Designing a minibinder against a 4-vinyl reductase domain protein

The starting design is a 63-residue minibinder that lays two helices against its target, a 4-vinyl reductase 4VR domain-containing protein from a Polyangiaceae bacterium.

Target sequence: MNSSAYANFDVWGVSLLGQVHAFKQYPTVLDKLLKRTGITDNFDPAFLATHWIPMQRWWQLQHELVAEVGASTSYSAGRKIAEAAPLPPEIDNIRAVLSAVDASYHMHHRKDGNVMFDPSTGTMLEGIGHYRCELHEAQTSATMTLDNPYSCDLDRGILTGFGARFEPAVSVTHMEGGCRKKGDNACQYLVQW

Starting design: SEEQLKRVIKAGKKLIEQFYKYFKDELEAGDKRAKKAYEDNIKKILRDMMGMTEEEVEFAMSL

This is the structural model for those sequences.
């Protein structure tokens, strides 16, 4: 990922709470990495819940956590982000949540200080990629195409976490034919329930 | 409708319980900055993303 390409983007610190909290069991590692990335000096949920975090620093923290405690960390982080995400009451089934993930993703980011999705107008700013949803109406499945700058393991966790809120047996499989880990433009996931 | 209101209140309480987990140690230690951040964010989410009225938010927060 070219981190300089995202210097004008921020992520809402609430999005980080689930993962950062999960790493309280490694307090020395977590505090070191938070401080080194310049996010906070230590675990501080009040700070995270009230601040926008530079996207580059969030991305750097993710990368360094994986290096310190293992690759499964990204999937688990994604699950935690989805677990913590508030949903409007009209989002009450897996098709609705999968269709809404892209908007939620944009609502939790800022570009040049402007929130990237305004639900009152439907206006969406560009620059962070998308979670594109294709529902398979005759089946209990969907194809999700993701070209955002985050890791494909994080995104598998996010999709699984959101799906599981409505369908506990949900399965999310990274499809063949392209992968952001290998330098391709996007990943595709088959979501089945 | 009454059923829709019940679902909204139930979702609000569940959100509060889940969000509390992330602040639990700080809130139990009496950290006033954490208490304010927790309460402000819960109210904002309930009102702005869950569509609750001010009265519904106050009711949910009292439970």
């Amino acid at each position: 990922m070219n981190s300089s390409a995202y210097a004008n983007f921020d992520v809402w610190g609430v999005s980080l709470l689930g993962q950062v909290h999960a790493f309280k069991q490694y307090p020395t590692v977590l505090d070191k990495l938070l401080k080194r990335t310049g996010i906070t000096d230590n675990f501080d949920p009040a700070f995270l819940a009230t601040h926008w975090i530079p996207m580059q620093r969030w991305w750097q923290l993710q990368h360094e956590l994986v290096a310190e405690v293992g690759a499964s960390t990204s999937y688990s982080a994604g699950r935690k982000i989805a677990e913590a995400a508030p949903l409007p009451p009209e989002i009450d089934n897996i098709r609705a949540v999968l269709s809404a993930v892209d908007a939620s993703y944009h609502m939790h980011h800022r570009k040049d200080g402007n929130v990237m999705f305004d639900p009152s107008t439907g206006t969406m700013l560009e620059g962070i990629g998308h979670y594109r949803c294709e529902l398979h109406e005759a089946q209990t499945s969907a194809t999700m195409t993701l070209d955002n700058p985050y890791s494909c393991d994080l995104d598998r966790g996010i999709l699984t976490g959101f799906g599981a809120r409505f369908e506990p047996a949900v399965s999310v499989t990274h499809m063949e034919g392209g992968c952001r880990k290998k330098g391709d433009n996007a990943c595709q996931y088959l979501v089945q329930w | 409708s009454e059923e829709q209101l019940k679902r909204v209140i139930k979702a609000g309480k569940k959100l509060i319980e889940q969000f509390y987990k992330y602040f639990k140690d700080e809130l139990e230690a009496g950290d006033k900055r954490a208490k304010k951040a927790y309460e402000d964010n819960i109210k904002k989410i309930l009102r702005d993303m869950m569509g609750m009225t001010e009265e519904e938010v106050e009711f949910a927060m009292s439970l």

Every structure and effect on binding here is a model's prediction, untested in the laboratory.

On the binder's first helix, Phe19, Tyr22 and Phe23 cover target residues including Val14, Leu17 and Pro45, while Lys21 and Asp25 form salt bridges with target Glu83 and Lys24. On its second, Arg33 pairs with target Asp44, and Ile45 and Met49 meet Pro86 in a proline-rich target loop.

Each step alters the incumbent, the best design so far. Substituted residues always belong to the binder, and the residues they touch belong to the target.

Step 1. Problem: Isoleucine 45, which rests against Pro86, changes to leucine. How does the design fare? Solution: It scores above the start and becomes the incumbent. Leu45 still meets Pro86, while binder Tyr22 loses target Ala84. The contacts do not explain the gain.

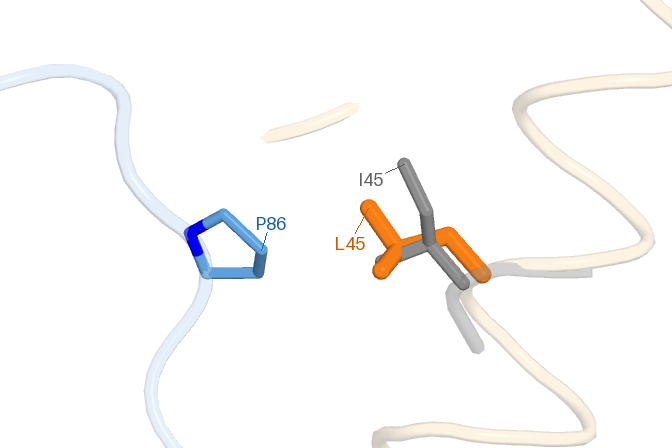
Isoleucine 45 to leucine beside target Pro86, with the old side chain gray, the new one orange and the target blue. Throughout, dashed lines are the polar contacts of just the one model drawn; some don't hold up in repeat predictions, and the text doesn't count them.

Step 2. Problem: Neither residue has a steady target contact, so what follows from changing lysine 14 to glutamine and methionine 50 to tryptophan? Solution: The pair is predicted to be neutral and is not kept. Trp50 spans Pro86 through Pro89, and Gln14 grazes Pro89. Losses elsewhere, including binder Lys21's backbone hydrogen bond to target His21, may offset the added packing.

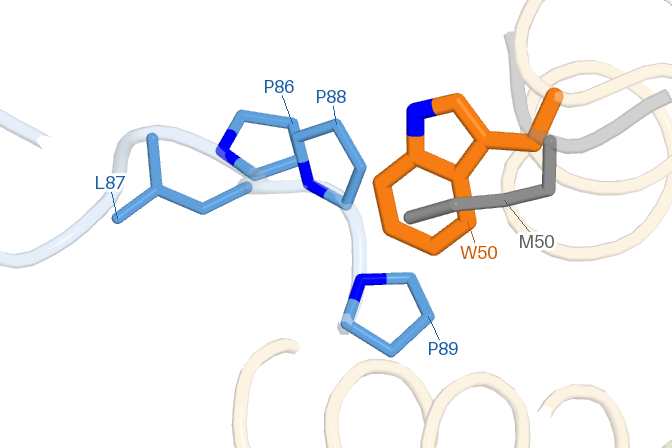
Methionine 50 to tryptophan near target Pro86 through Pro89, with the old binder overlaid on the new pose.

Step 3. Problem: Tyr22 lies against Leu17, Gly18 and His21, and Asn41 hydrogen-bonds to the Ala49 backbone. What happens on changing tyrosine 22 to arginine and asparagine 41 to tryptophan? Solution: The variant scores far below the incumbent and cannot be placed reliably on the target. Charge on a largely nonpolar patch or excess bulk at 41 could be responsible.

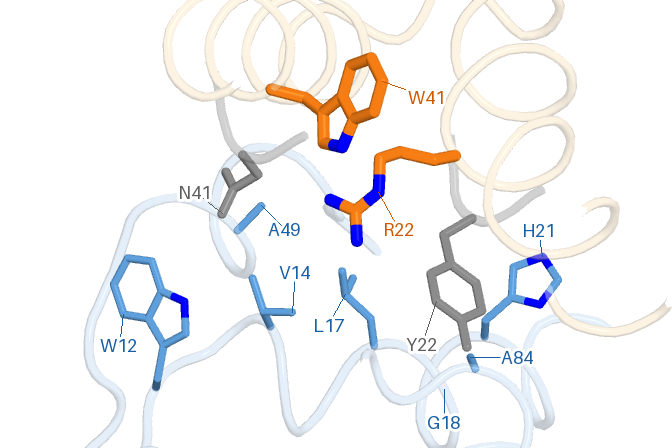
Tyrosine 22 to arginine and asparagine 41 to tryptophan, overlaid on the earlier pose near target Trp12, Leu17, His21 and Ala49.

Step 4. Problem: Glu26 touches Pro45, and Met49 touches Pro86 and Pro88. What is the effect of glutamate 26 to aspartate with methionine 49 to tyrosine? Solution: It is predicted to be strongly deleterious, leaving the binder's position uncertain. A rigid ring may not fit where flexible methionine does, though this step cannot separate the substitutions.

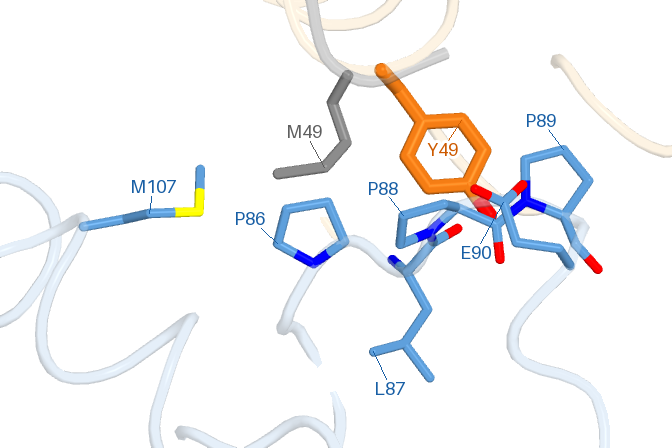
Methionine 49 to tyrosine, overlaid on the earlier pose near target Pro86, Pro88 and Met107.

Step 5. Problem: This step changes glutamate 3 to lysine, glutamate 26 to leucine, arginine 33 to lysine and asparagine 41 to valine. Glu3 has no steady partner, Glu26 touches Pro45, Arg33 meets Asp44 and Ala46, and Asn41 bonds to Ala49. Where does the variant stand? Solution: It scores far below the incumbent, with no dependable binding arrangement. Disturbed polar contacts are a possible cause, but no single substitution can be blamed.

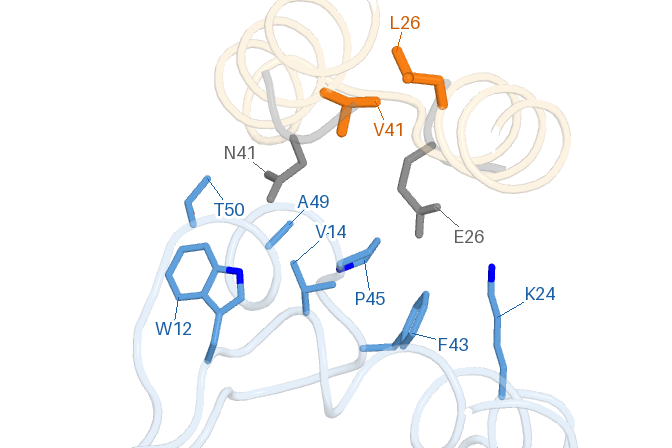
Glutamate 26 to leucine and asparagine 41 to valine, overlaid on the earlier pose near target Val14, Lys24, Pro45 and Ala49.

Step 6. Problem: Leu15, Leu45 and Met49 all touch Pro86, and Arg33 pairs with Asp44. What comes of leucine 15 to tyrosine, arginine 33 to tyrosine, leucine 45 to glutamate and methionine 49 to valine? Solution: The set is predicted to be highly deleterious, and no trustworthy complex emerges. It plausibly disrupts both the nonpolar cluster around Pro86 and the salt bridge.

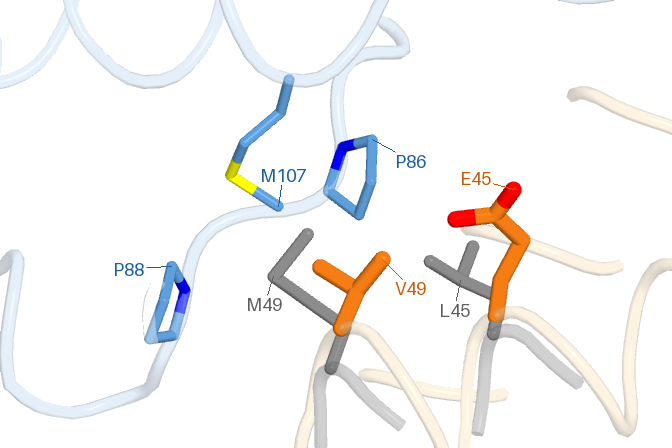
Methionine 49 to valine and leucine 45 to glutamate, overlaid on the earlier pose near target Pro86, Pro88 and Met107.

Step 7. Problem: Gln18 sits against Ala84. How does glutamine 18 to glutamate compare? Solution: This substitution alone scores far below the incumbent and leaves the placement unresolved. Glutamate cannot donate hydrogen bonds to the nearby target backbone as an amide can, and target Glu83 may repel its charge.

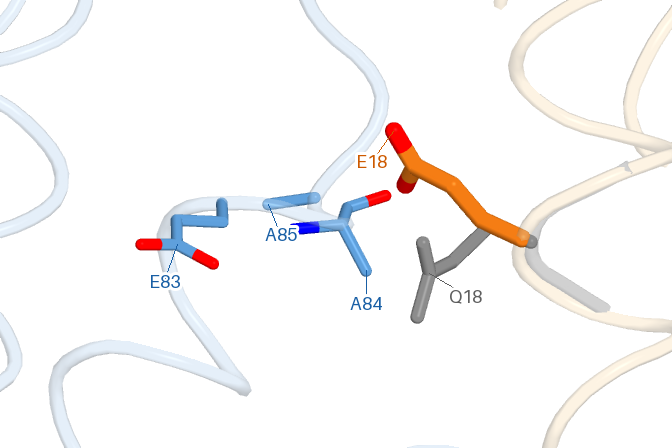
Glutamine 18 to glutamate, overlaid on the earlier pose near target Glu83, Ala84 and Ala85.

Step 8. Problem: The incumbent is still the design from step 1, whose Asn41 hydrogen-bonds to the Ala49 backbone. What does asparagine 41 to leucine do? Solution: It is predicted to be beneficial and is carried forward. Leu41 settles against Trp12 and Val14, and binder Gln18 gains a hydrogen bond to the backbone of target Ala85. Covering nonpolar surface seems to outweigh the lost bond and several losses elsewhere.

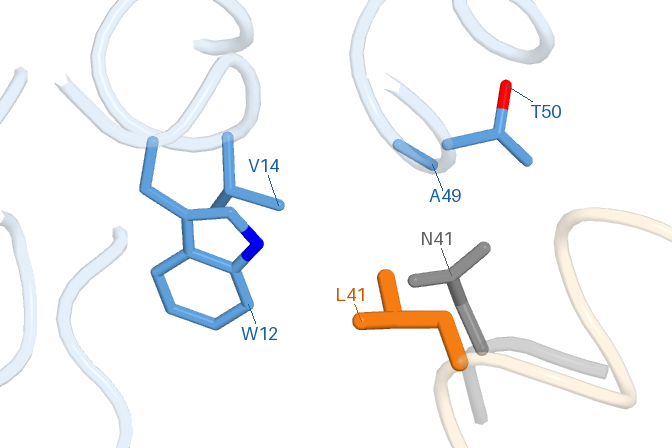
Asparagine 41 to leucine among target Trp12, Val14, Ala49 and Thr50.

Step 9. Problem: Leu15 leans on Pro86. What results from leucine 15 to arginine? Solution: The design scores far below the incumbent. Arg15 touches Pro89 and hydrogen-bonds to the backbone of Leu87, Pro88, Pro89 and Ile91, but binder Gln18 loses its bond to target Ala84, and binder Leu41 leaves target Val14. The new bonds probably cannot repay the lost packing and the cost of drawing a charge out of water.

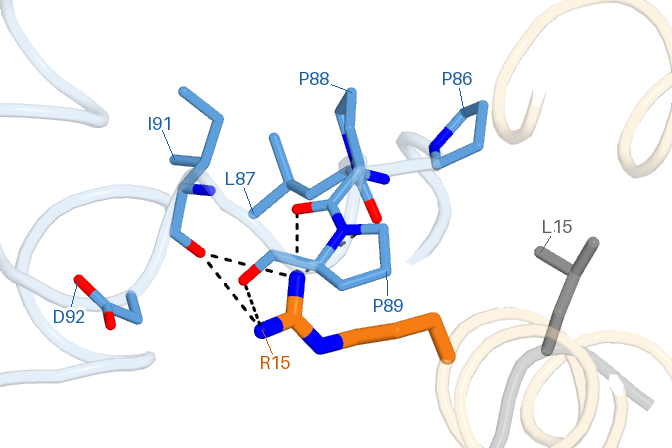
Leucine 15 to arginine beside target Pro86 through Pro89 and Ile91.

Step 10. Problem: Met50 now touches Pro88 and Pro89. How does methionine 50 to tryptophan fare alone? Solution: It scores about level with the incumbent, which stays. Trp50 meets the same prolines while binder Ala11 loses target Pro89, so the larger ring apparently adds little.

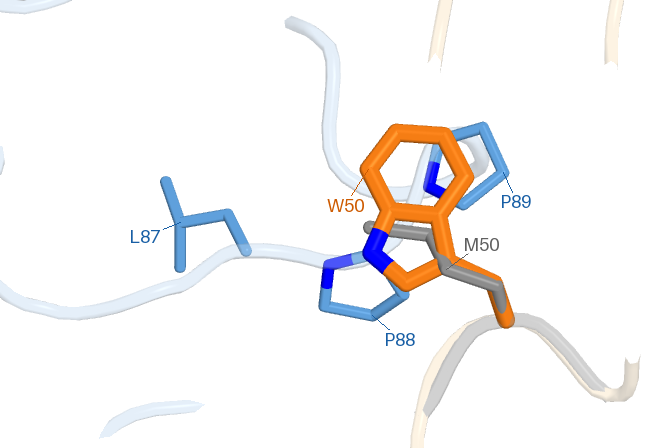
Methionine 50 to tryptophan beside target Leu87, Pro88 and Pro89.

Step 11. Problem: Glu26 pairs with Lys24 and touches Pro45, while Leu45 meets Pro86. What follows from glutamate 26 to aspartate with leucine 45 to isoleucine? Solution: The pair scores above the incumbent and replaces it. Asp26 loses the salt bridge and only brushes Pro45. Ile45 keeps Pro86 and reaches Trp12, which binder Met49 now touches too. Better coverage of Trp12 may explain the gain, though neither substitution is isolated. Since this reverses step 1, the preferred shape at 45 may depend on neighbors such as Leu41.

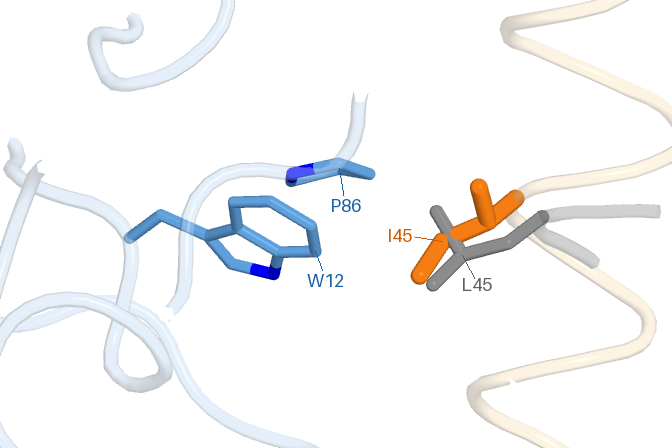
Leucine 45 to isoleucine beside target Trp12 and Pro86.

Step 12. Problem: Phe19 covers Val14 and Leu17, and Met50 touches Pro88. What is the effect of phenylalanine 19 to tyrosine with methionine 50 to tryptophan? Solution: The combination is predicted to be neutral and is set aside. Tyr19 keeps Leu17 but trades Val14 for Ala84, hydrogen-bonding to its backbone, while Trp50 spans Pro86 through Pro89. Gains and losses may roughly cancel.

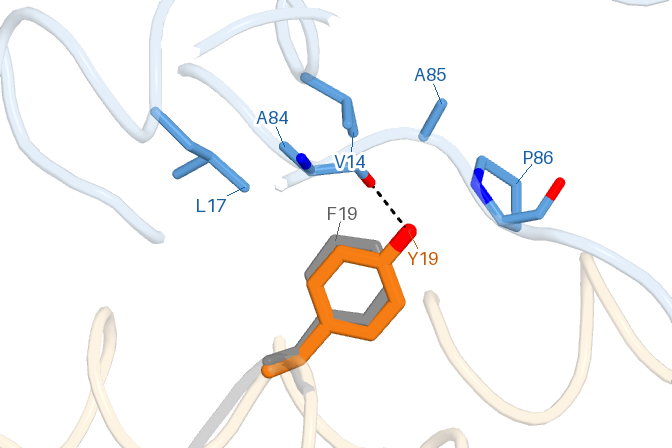
Phenylalanine 19 to tyrosine near target Val14, Leu17 and Ala84.

Step 13. Problem: On this incumbent, where Met50 touches only Pro88, what does methionine 50 to tryptophan do by itself? Solution: The two designs score about the same, so the incumbent remains. Trp50 again stretches from Pro86 to Pro89, showing that broader contact need not improve predicted binding.

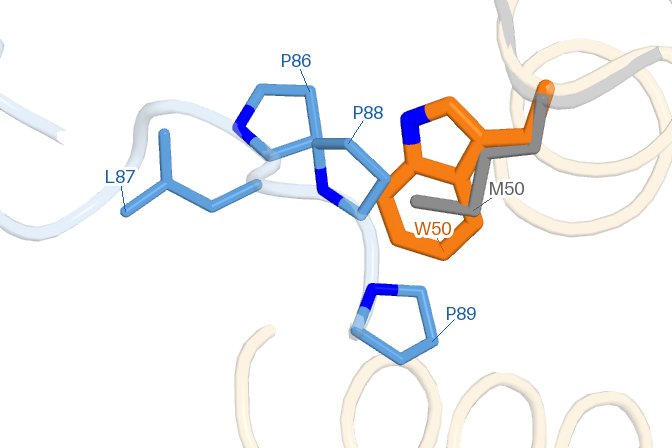
Methionine 50 to tryptophan along target Pro86, Leu87, Pro88 and Pro89.

Step 14. Problem: Phe19 rests on Val14 and Leu17, and Ala34 just reaches Ala46. What comes of phenylalanine 19 to serine with alanine 34 to tyrosine? Solution: Together they are predicted to be strongly deleterious, and the binder finds no convincing position. Serine may leave the nonpolar patch uncovered, tyrosine may crowd Ala46, or both.

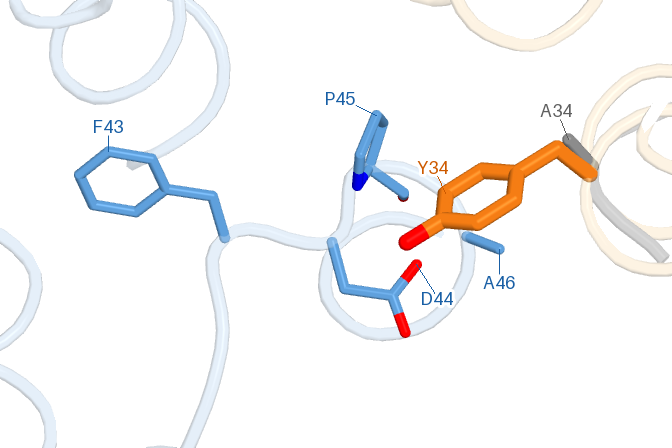
Alanine 34 to tyrosine, overlaid on the earlier pose near target Phe43 through Ala46.

Step 15. Problem: Arg7 lies against Pro89 and forms a salt bridge with Glu90. How does arginine 7 to glutamate compare? Solution: It scores far below the incumbent. Glu7 only skims Pro89, and binder Lys10, Ala11 and Met50 lose their contacts with the target loop. Turning attraction to Glu90 into repulsion probably loosens this edge of the interface.

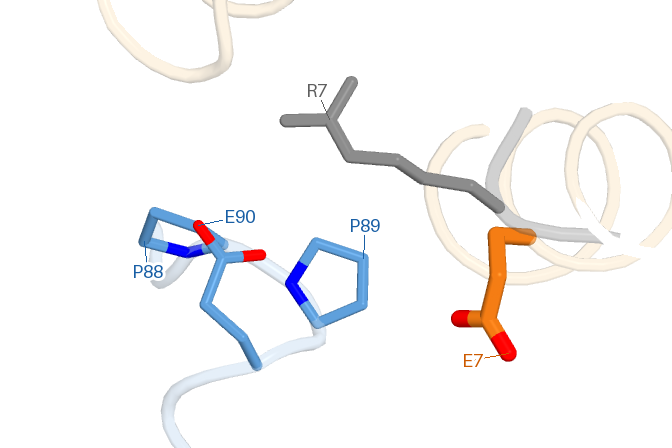
Arginine 7 to glutamate near target Pro88, Pro89 and Glu90.

Step 16. Problem: This step changes isoleucine 16 to lysine, phenylalanine 19 to tyrosine, lysine 44 to tyrosine and methionine 50 to tryptophan. Ile16 and Lys44 lack steady target contacts, Phe19 covers Val14 and Leu17, and Met50 touches Pro88. Where does the variant stand? Solution: It scores above the incumbent, and all four substitutions are kept. Tyr44 lies against Trp12, Tyr19 hydrogen-bonds to the Ala84 backbone, Trp50 covers Pro86 through Pro88, and Lys16 has no steady partner. Because Tyr19 with Trp50 is neutral in step 12, the gain likely involves Tyr44 or Lys16. The contacts suggest Tyr44, but it is never tested alone.

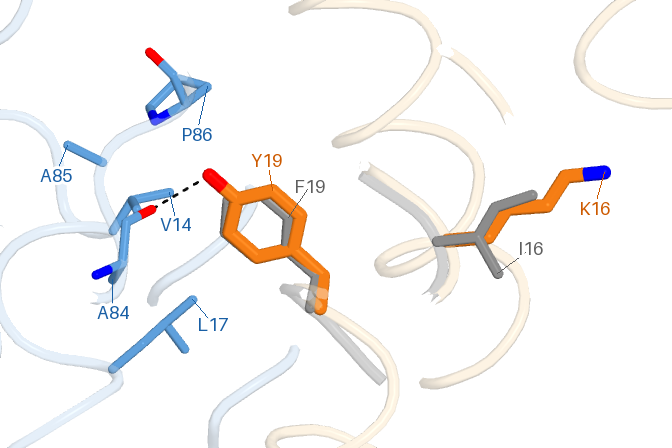
Phenylalanine 19 to tyrosine and isoleucine 16 to lysine, shown with target Val14, Leu17, Ala84 and Pro86.

The design from step 16 is the best overall, scoring far above the start with a confidently predicted interface. It carries Lys16, Tyr19, Asp26, Leu41, Tyr44 and Trp50, with position 45 back at isoleucine.

Final design: SEEQLKRVIKAGKKLKEQYYKYFKDDLEAGDKRAKKAYEDLIKYILRDMWGMTEEEVEFAMSL

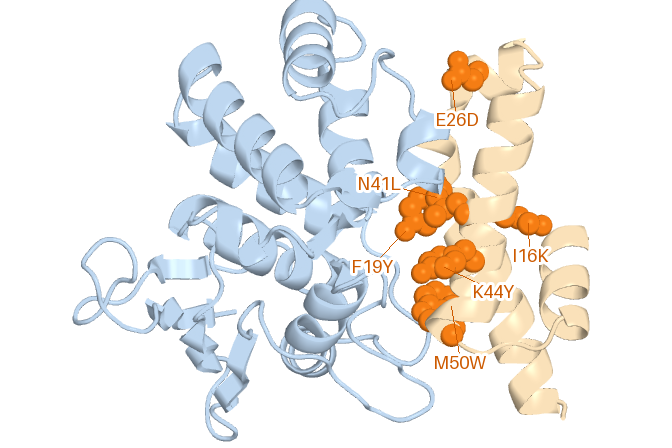
The whole final complex, with the target pale blue, the binder pale orange and side chains that differ from the start as orange spheres.

The predictions favor a binder that covers target Trp12, Val14 and Pro86 with nonpolar surface: leucine at 41, a branched aliphatic residue at 45, methionine at 49 and possibly tyrosine at 44. Aromatic residues at binder positions 19, 22 and 23 extend the interface over target Ala84, Leu17 and Pro45. Among polar contacts, they most clearly favor an amide at 18 for the target backbone around Ala84 and arginine at 7 for target Glu90. Binder Lys21, Asp25 and Arg33 retain their salt bridges, and position 50 accepts methionine or tryptophan.

The predictions disfavor glutamate at binder positions 7 or 18 and arginine in place of leucine at 15. Less certainly, since these come only in combinations, they also argue against charge at 22 or 45, a small polar residue at 19, and bulky rings at 34, 41 or 49.